# Stepwise Redesign of a Nanobody against an NlpC/P60 Family Protein

The target was an NlpC/P60 family protein from Bacillota, possibly a single domain of it. Proteins of this family are best known as cysteine peptidases that cut bacterial cell-wall peptides. The structures described here were computed, and the binding outcomes are likewise predictions of interface quality that no experiment has tested. Residues were numbered sequentially along each chain.

Target sequence: MEKMTENMIHWAESKLGSTEYAGWCLSFIEDALEISNGIEIFGGDSAKESCEMYYDAIQTGVPERGAFVFYDCLCPSENGPVGWGHCGISLGDGRVIHAWDIVRIDDYLAIEKLTALTGDHPKYLGWVALERVLSQKPIM

Starting nanobody sequence: QVQLQESGGGLVQAGGSLRLSCAASGNIYRIYRMGWYRQAPGKEREFVAAIRHTGRARYADSVKGRFTISRDNAKNTVYLQMNSLKPEDTAVYYCASGRGKYWGQGTQVTVSS

Computed backbone of the complex, before any changes:
């Protein structure tokens, strides 16, 4: 678990400043976990859906290192604003690495001050331990 | 709701090739990730390949170098090109979206020796 967490965070930090994941926050954090560790995980199609899938284990307060951190947020789409949400990876000291306009590090509550193209702001929902993410089975 | 439709399965000789297709339809405005899984008789379903919205692909070790996943974003369709097929590749192949939230019905691939 500790090795997997550090592999993921090192991979994520290697992307700081990149625009590759702009608008694809869930893809960023899931690629970080999957690519760095050579594994597959089974989340949703958006940060919102993944939060719903992990909701039995959602916790509040300062996220632990390696946790997936979730926010409500209306995102732009061709059919108007859509609640795809937002997400990131906790660094364990209140900071979160996430893909907004670029891959960046912000305080987990300072993220609520960011403004989406819809005019909406992320609203902190909580965090899910990496162990819970790794335990998710395919929906069959 | 998202619907996934596999096609392209069948019977093929060892060493041969086969191309599977998976078309996505329904309430999809973007495909985040699509993948292929397979299940042989008496075995657990296993990961085969996945492709992300960026076009980046990931493969199970057992198929690396033989299988290629690709996507056509205009058709919301993902393909699995299977080359150098072996009898141990015999399985029902399933397409999946949302990292396993949506599944197709499966298509049988049988590789004869």
């Amino acid at each position: 678990m500790e090795k997997m967490t550090e592999n993921m965070i090192h991979w994520a930090e290697s992307k700081l400043g990149s625009t590759e994941y702009a608008g694809w926050c869930l893809s960023f954090i899931e690629d970080a976990l999957e690519i760095s560790n050579g594994i597959e995980i089974f989340g949703g199609d958006s940060a919102k859906e993944s939060c719903e899938m992990y909701y039995d284990a959602i916790q509040t307060g300062v996220p632990e290192r390696g946790a997936f951190v979730f926010y409500d947020c209306l995102c732009p789409s061709e059919n108007g604003p859509v609640g795809w949400g937002h997400c990131g990876i906790s660094l364990g000291d209140g900071r979160v690495i996430h893909a907004w306009d670029i891959v960046r590090i912000d305080d987990y509550l300072a993220i609520e001050k960011l403004t989406a193209l819809t005019g909406d702001h992320p609203k902190y929902l909580g965090w899910v331990a990496l162990e819970r993410v790794l335990s998710q089975k395919p929906i069959m | 709701q998202v619907q996934l439709q596999e096609s392209g399965g069948g019977l093929v000789q060892a060493g041969g090739s086969l191309r599977l297709s998976c078309a996505a339809s329904g309430n999809i405005y973007r495909i985040y990730r699509m993948g292929w899984y397979r299940q042989a008789p008496g075995k657990e379903r296993e990961f085969v390949a996945a492709i992300r919205h960026t076009g980046r692909a990931r493969y199970a070790d057992s198929v690396k170098g033989r299988f290629t996943i690709s996507r056509d974003n205009a058709k919301n369709t993902v393909y699995l090109q299977m080359n150098s097929l072996k009898p141990e590749d015999t399985a029902v192949y399933y397409c999946a979206s949302g990292r396993g939230k949506y599944w197709g019905q499966g298509t049988q691939v049988t590789v004869s020796s």

The site combined helices and loops of the target. It was rich in acid (Glu30, Asp31, Glu34, Glu40, Asp45, Glu49), with aromatic surface at Trp24 and Trp84 and greasy patches around Leu26, Ile35, Ile139 and Met140. The starting nanobody met it with many arginines. In CDR1, Arg33 paired with target Glu40; in CDR2, Arg52 paired with Asp31 and Glu34; in CDR3, Arg99 paired with Glu30 and Glu34, and Lys101 with Glu49. Each step below made a pair of swaps in the best design so far, called the parent.

## Step 1: Tyr29Phe and Arg56Tyr

The call for Tyr29Phe with Arg56Tyr was that predicted binding stayed flat, so the parent was kept. Neither original residue, one in CDR1 and one in CDR2, had a steady target contact. Phe29 settled against target Ser77 and Trp84, and Tyr56 against Ile35. Elsewhere, the binder's Arg45 lost Met140 and the Gly98 backbone lost its hydrogen bond to Asp45, which may have offset these small gains.

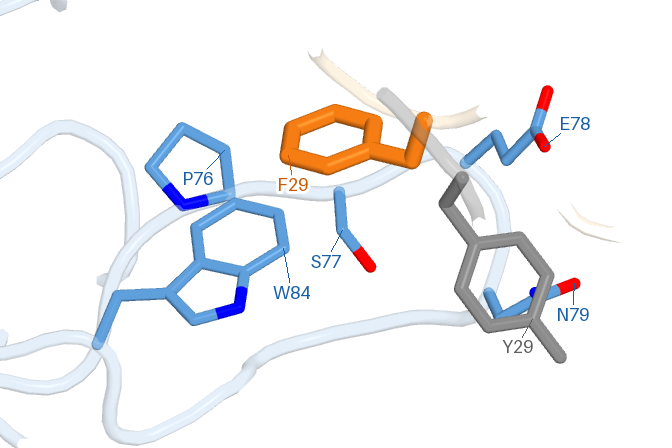
Close-up of Tyr29Phe near target residues Ser77 and Trp84, with the old side chain in gray, the new one in orange and the target in blue. These views use one predicted model apiece and draw its polar contacts as dashes; some don't hold up in repeat predictions, and the text doesn't count them.

## Step 2: Tyr32Arg and His53Tyr

With Tyr32Arg and His53Tyr in place, the binder was predicted to hold the target more loosely, and the parent stood. Tyr32 in CDR1 had nestled among target Trp24, Leu26, Ser27 and Asp45, while His53 in CDR2 lay against Trp24. The model placed neither replacement reliably. A charged arginine was probably a poor substitute beside Trp24 and Leu26, though the pair was not separated.

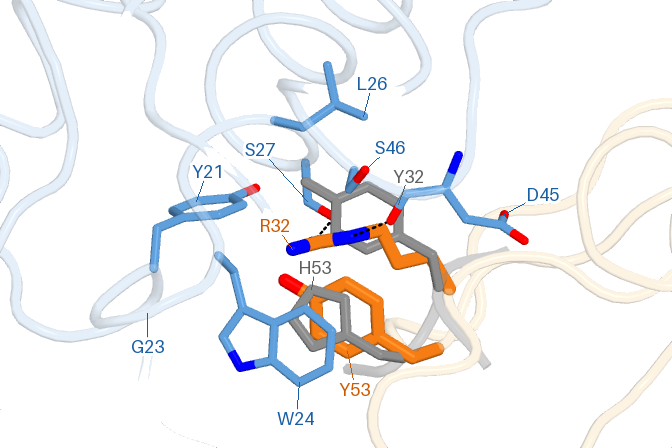
Close-up of Tyr32Arg and His53Tyr, with target residues Trp24, Leu26, Ser27 and Asp45 among those drawn.

## Step 3: Arg58Leu and Arg99Asp

The Arg58Leu and Arg99Asp variant was expected to lose affinity for the target, and the parent was retained. Arg58 in CDR2 had hydrogen-bonded through its side chain to the backbone of target Ile39 and lain along Glu40. Arg99 had paired with Glu30 and Glu34. The new contacts could not be read with confidence, but an aspartate facing those glutamates would likely be repelled.

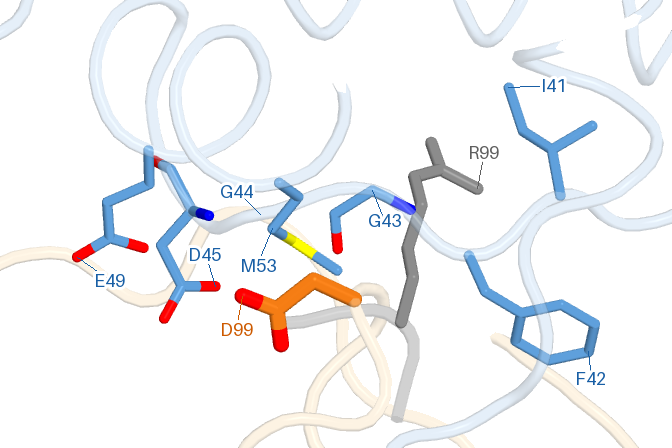
Close-up of Arg99Asp laid onto the earlier design's pose, with target residues Ile41, Phe42, Gly43 and Asp45 among those drawn.

## Step 4: Arg33Phe and Arg99Val

If Arg33Phe and Arg99Val were tested together, the variant would be expected to come out behind the parent, which was therefore kept. The swaps took away Arg33's salt bridge to target Glu40 and Arg99's to Glu30 and Glu34, and neither new side chain was placed dependably. Phenylalanine carries no charge to answer Glu40, a likely contributor to the drop.

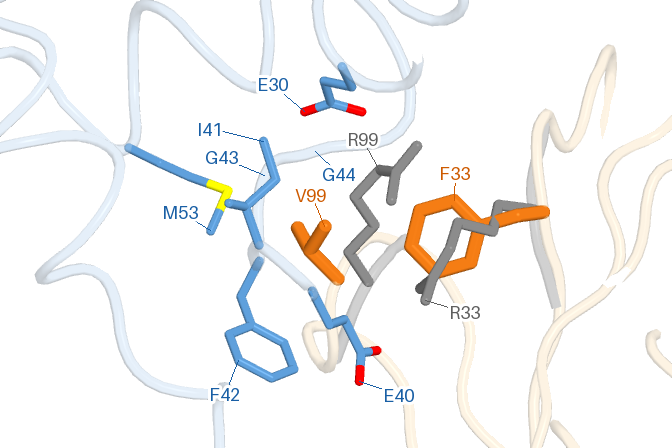
Close-up of Arg33Phe and Arg99Val laid onto the earlier design's pose, with target residues Glu30, Glu40, Ile41 and Phe42 among those drawn.

## Step 5: Arg33Tyr and Gly100Glu

The call for Arg33Tyr with Gly100Glu was that predicted binding went down, and the parent remained. Arg33 again gave up its salt bridge to target Glu40; Gly100, in CDR3, had made only glancing contact with Ile139. The placement of both new residues was uncertain. Together the swaps removed a positive charge and added a negative one, which probably suited this acidic site badly.

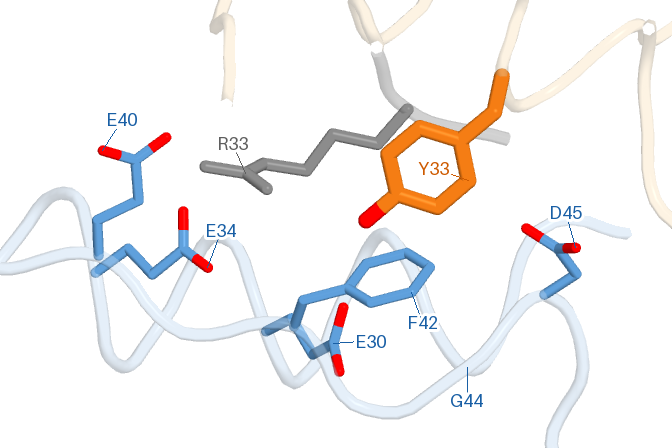
Close-up of Arg33Tyr, with target residues Glu30, Glu34, Glu40 and Asp45 among those drawn.

## Step 6: Gly98Arg and Gly100Phe

Carrying Gly98Arg and Gly100Phe, both in CDR3, the binder was predicted to hold the target more tightly, and it became the new parent. Arg98 formed a salt bridge with target Glu30, and its side chain hydrogen-bonded to the backbone of Ile41, Gly43 and Gly44. Phe100 found no steady partner. The pose shifted, moving Arg33 from Glu40 to Glu30 while Arg58 picked up Glu40. The added positive charge at 98 probably helped, although the swaps were never tried apart.

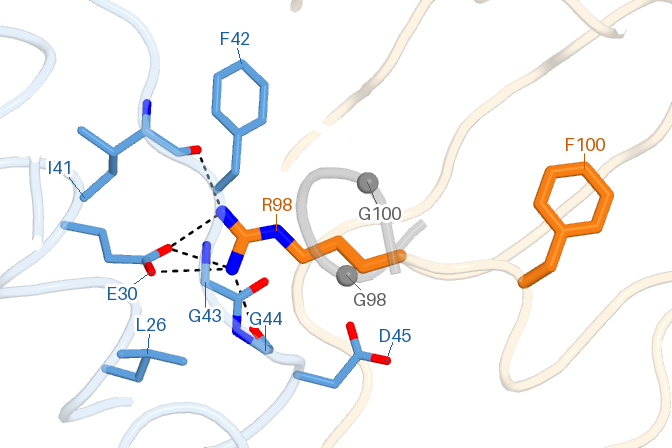
Close-up of Gly98Arg and Gly100Phe, with target residues Glu30, Ile41, Gly43 and Gly44 among those drawn.

## Step 7: Tyr29Phe and Lys101Arg

The Tyr29Phe and Lys101Arg variant was expected to keep the affinity of the parent, which was not replaced. Phe29 still lay against target Trp84, as Tyr29 had, and Arg101 in CDR3 kept the salt bridge to Glu49. Ser97 gained a hydrogen bond to Asp45, while Arg98 lost one to the Gly43 backbone. Both swaps preserved the character of the side chain, which may be why little changed.

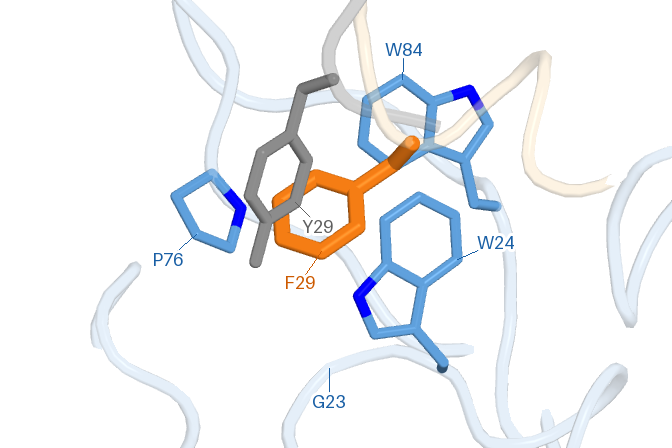
Close-up of Tyr29Phe, with target residues Gly23, Trp24, Pro76 and Trp84 drawn.

## Step 8: Asn27His and Thr54Arg

If Asn27His and Thr54Arg were tested together, the variant would be expected to come out ahead of the parent, and both swaps were carried forward. In CDR1, His27 made no steady contact. In CDR2, Thr54 had only grazed target Tyr21, whereas Arg54 lay along Glu20 and Tyr21 and formed a salt bridge with Glu20. That new charge pairing may have contributed, but no variant isolated it.

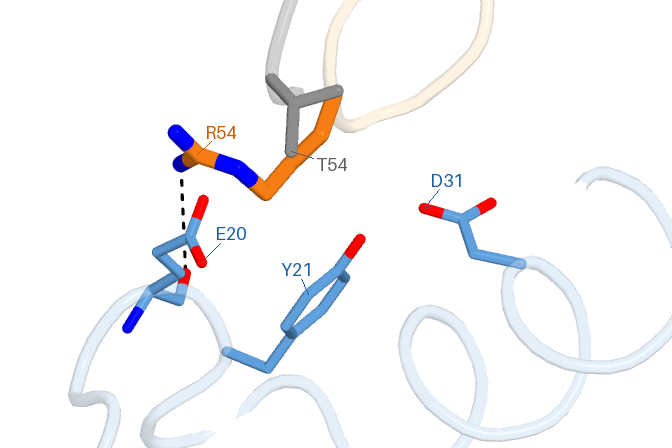
Close-up of Thr54Arg, with target residues Glu20, Tyr21 and Asp31 drawn.

## Step 9: Tyr29Phe and Lys101Arg

The call for Tyr29Phe with Lys101Arg, now on the new parent, was that predicted binding fell a long way, and the parent was unchanged. Tyr29 had no steady contact here, and Lys101 held target Glu49 through a salt bridge. Neither new residue could be placed with confidence. Both swaps were mild, and the contacts do not explain so large a fall.

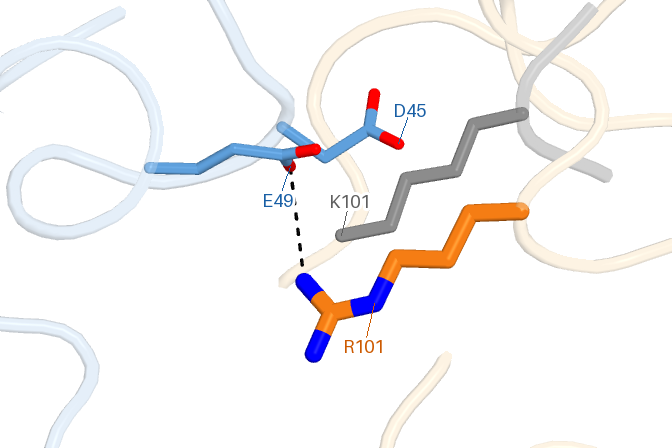
Close-up of Lys101Arg, with target residues Asp45 and Glu49 drawn.

## Step 10: Ser97Pro and Tyr102Trp

With Ser97Pro and Tyr102Trp in CDR3, the binder was predicted to hold the target more loosely, and the parent was kept. Pro97 touched target Asp45 as lightly as Ser97 had, and residue 102 lacked a steady contact before and after. The changes lay elsewhere: His27 reached Glu78, but Arg33 lost its salt bridges to Glu30 and Glu34. No new salt bridge replaced them, which may account for the decline.

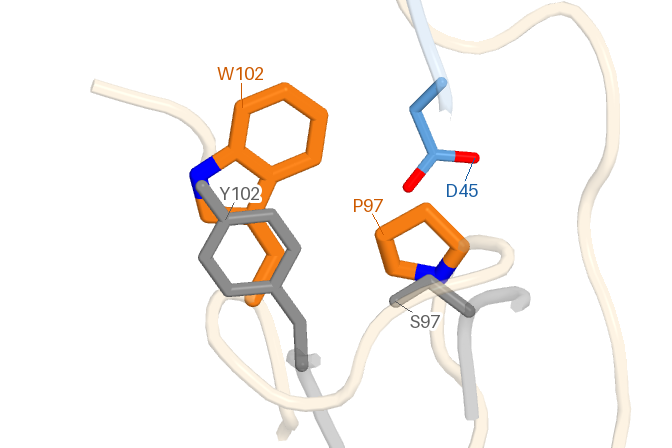
Close-up of Ser97Pro and Tyr102Trp, with target residue Asp45 drawn.

## Step 11: Arg30Asn and Ile31Leu

The Arg30Asn and Ile31Leu variant was expected to lose a great deal of affinity, and the parent stood. Arg30 in CDR1 had lain against target Trp24 and Trp84, its side chain hydrogen-bonding to the Gly23 backbone. Its neighbor Ile31 had only brushed Trp24. The new contacts were unclear, but the shorter asparagine probably covered less of the two tryptophans.

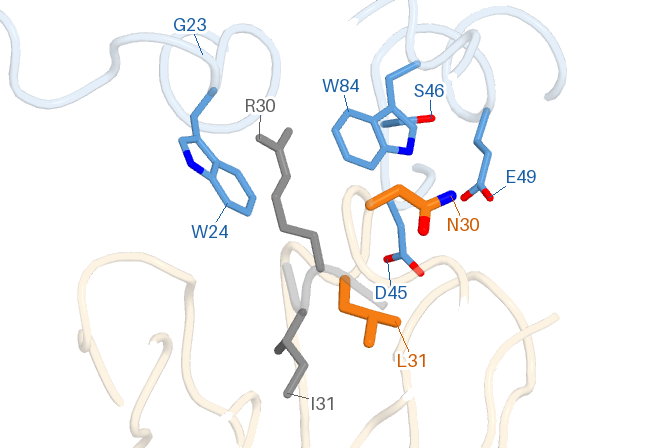
Close-up of Arg30Asn and Ile31Leu laid onto the earlier design's pose, with target residues Gly23, Trp24, Asp45 and Trp84 among those drawn.

## Step 12: Arg56Tyr and Lys101Arg

If Arg56Tyr and Lys101Arg were tested together, the variant would be expected to come out level with the parent, which was retained. Arg56 had touched target Ile35 only lightly, and Tyr56 sat against it more firmly. Arg101 kept the salt bridge to Glu49. With that charge preserved and no salt bridge at 56 to lose, a flat result was plausible.

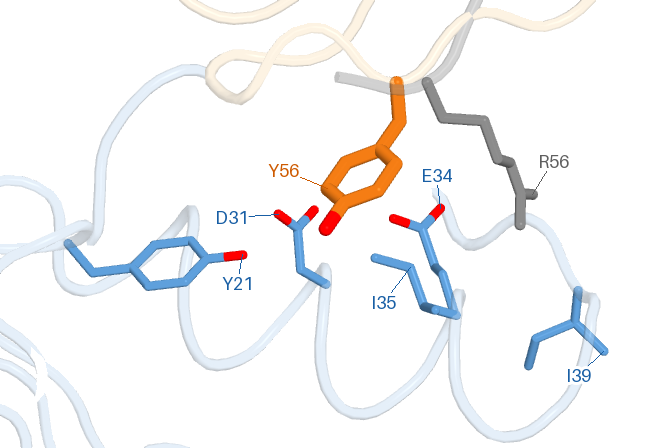
Close-up of Arg56Tyr, with target residues Asp31, Glu34, Ile35 and Ile39 among those drawn.

## Step 13: Tyr32Arg and Arg99Leu

The call for Tyr32Arg with Arg99Leu was that predicted binding fell steeply, leaving the parent in place. Tyr32 had sat among target Trp24, Leu26, Ser27 and Asp45 and hydrogen-bonded to Glu30. Arg99, since the pose shift, had lain against Met53 and Ile139. Neither replacement was placed reliably. As before, a charge beside Trp24 and Leu26 was a likely handicap, though Arg99Leu may have shared in the loss.

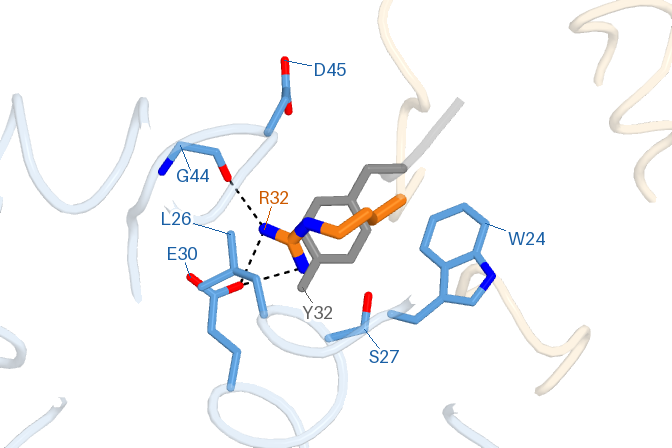
Close-up of Tyr32Arg, with target residues Trp24, Leu26, Ser27 and Glu30 among those drawn.

## Step 14: Tyr32Ile and Arg54Thr

With Tyr32Ile and Arg54Thr, the binder was predicted to hold the target more tightly, and it became the new parent. Ile32 kept target Trp24, Leu26, Ser27 and Asp45 but lost the hydrogen bond to Glu30. Thr54, the starting residue restored, gave up the salt bridge to Glu20. Meanwhile Arg33 returned to Glu40, Arg52 paired with Glu30, and Arg45's side chain hydrogen-bonded to the Met140 backbone. A nonpolar isoleucine probably suited Trp24 and Leu26, but the two swaps were not separated.

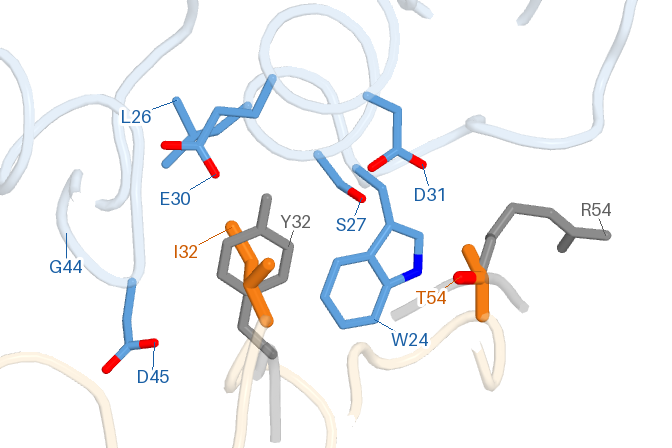
Close-up of Tyr32Ile and Arg54Thr, with target residues Trp24, Leu26, Asp31 and Asp45 among those drawn.

## Step 15: Ile31Val and Ser97Gly

The Ile31Val and Ser97Gly variant was expected to lose affinity for the target, and the parent was kept. Ile31 had lightly touched target Trp24 and Asp45; Val31 kept only Trp24. Ser97 had brushed Asp45, and Gly97 made no steady contact. Both new residues were smaller, which may have thinned the contact around Asp45.

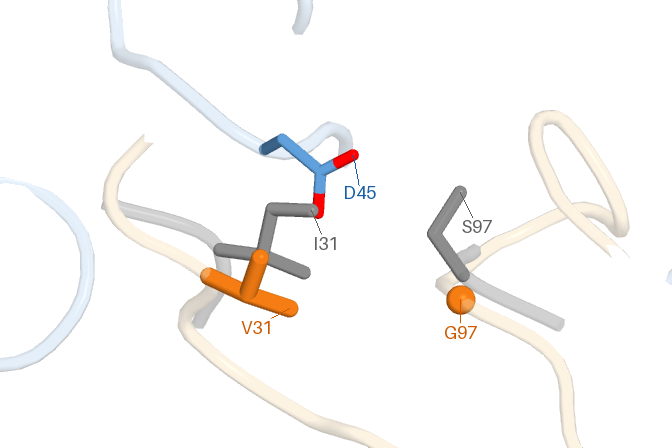
Close-up of Ile31Val and Ser97Gly, with target residue Asp45 drawn.

## Step 16: Arg30Pro and Phe100Trp

If Arg30Pro and Phe100Trp were tested together, the variant would be expected to come out far behind the parent, which stayed. Arg30 still held the Gly23 backbone and lay against target Trp24 and Trp84, while Phe100 had come to rest on Met140. The new placements were not dependable. Proline is much smaller than arginine and probably left the tryptophans poorly covered.

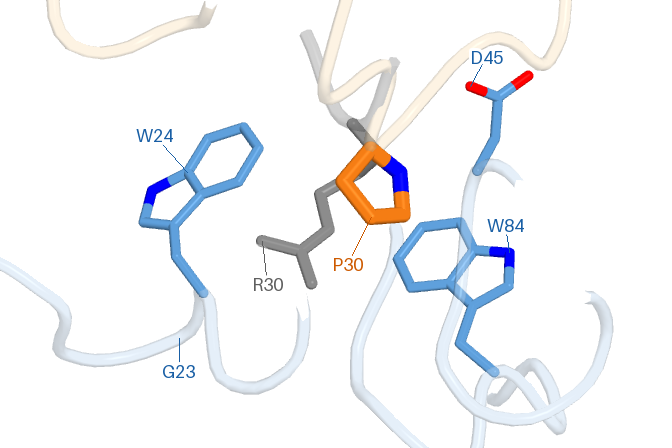
Close-up of Arg30Pro, with target residues Gly23, Trp24, Asp45 and Trp84 drawn.

## Step 17: Tyr29Phe and Arg56Leu

The call for Tyr29Phe with Arg56Leu was that predicted binding fell sharply, and the parent was unchanged. In this parent Arg56 formed salt bridges with target Asp31 and Glu34; Leu56 made no steady contact, and Phe29 lost Tyr29's light touch on Trp24 and Trp84. Arg52 also lost its salt bridge to Glu30. Uncharged leucine could not replace the pairing at 56, a probable part of the loss.

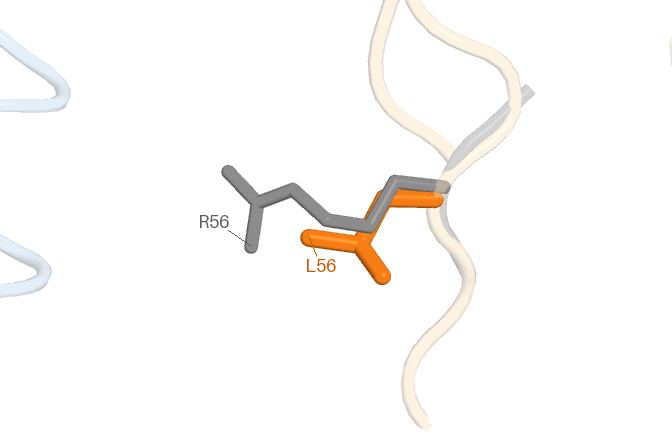
Close-up of Arg56Leu, with the old binder laid onto the new pose and no target residue close enough to be drawn.

## Step 18: Arg30Trp and Arg99Thr

With Arg30Trp and Arg99Thr, the binder was predicted to hold the target more tightly, and both swaps were carried forward. Trp30 gave up the Gly23 backbone and Trp24 but lay against target Asp45, Ser46 and Trp84. Thr99 left Met53 and Ile139 for Gly44 and Asp45, with a hydrogen bond to Asp45. Tyr29 moved onto Trp24. A large aromatic at 30 probably suited Trp84, though the share owed to each swap is unknown.

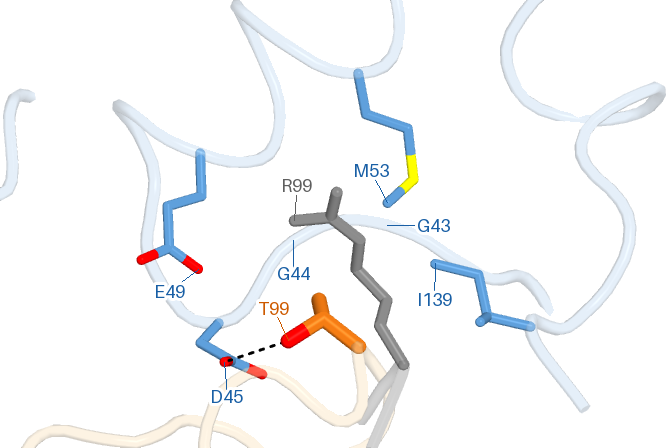
Close-up of Arg99Thr, with target residues Gly44, Asp45, Met53 and Ile139 among those drawn.

## The final design

The last variant was the best overall, and was predicted to bind far better than the starting nanobody. It differed from the start by Asn27His, Arg30Trp, Tyr32Ile, Gly98Arg, Arg99Thr and Gly100Phe.

Final nanobody sequence: QVQLQESGGGLVQAGGSLRLSCAASGHIYWIIRMGWYRQAPGKEREFVAAIRHTGRARYADSVKGRFTISRDNAKNTVYLQMNSLKPEDTAVYYCASRTFKYWGQGTQVTVSS

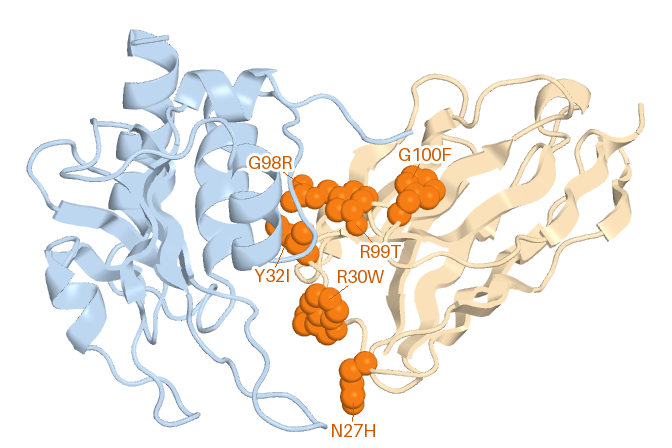
The whole final complex, with the target in pale blue, the binder in pale orange and the side chains that differ from the start as orange spheres.

## What this target wants from a binder

The predictions favored positive charge placed opposite the target's acids. In the final model Arg33 and Arg58 met Glu40, Arg52 met Glu30 and Glu34, Arg56 met Asp31 and Glu34, Arg98 met Glu30, and Lys101 met Glu49. Both uncharged replacements of Arg33 came in losing pairs. Position 56 was more conditional: tyrosine was tolerated twice, before the salt bridges there had formed, while leucine accompanied a large loss after they had.

CDR1 appeared to need broad, largely nonpolar contact. Position 30 favored a large side chain near Trp84, with tryptophan in the best design and asparagine and proline in steep losses. Position 32 favored isoleucine near Leu26, while arginine failed there twice. At 99, threonine beside Asp45 appeared in the best design, whereas aspartate, valine and leucine all came in losing pairs.

The predictions therefore advise against acid facing the target's glutamates, charge at 32 and small residues at 30. Because swaps always came in pairs, these remain tendencies. Tyr29Phe and Lys101Arg call for particular caution, since together they were neutral on one parent and strongly unfavorable on the next.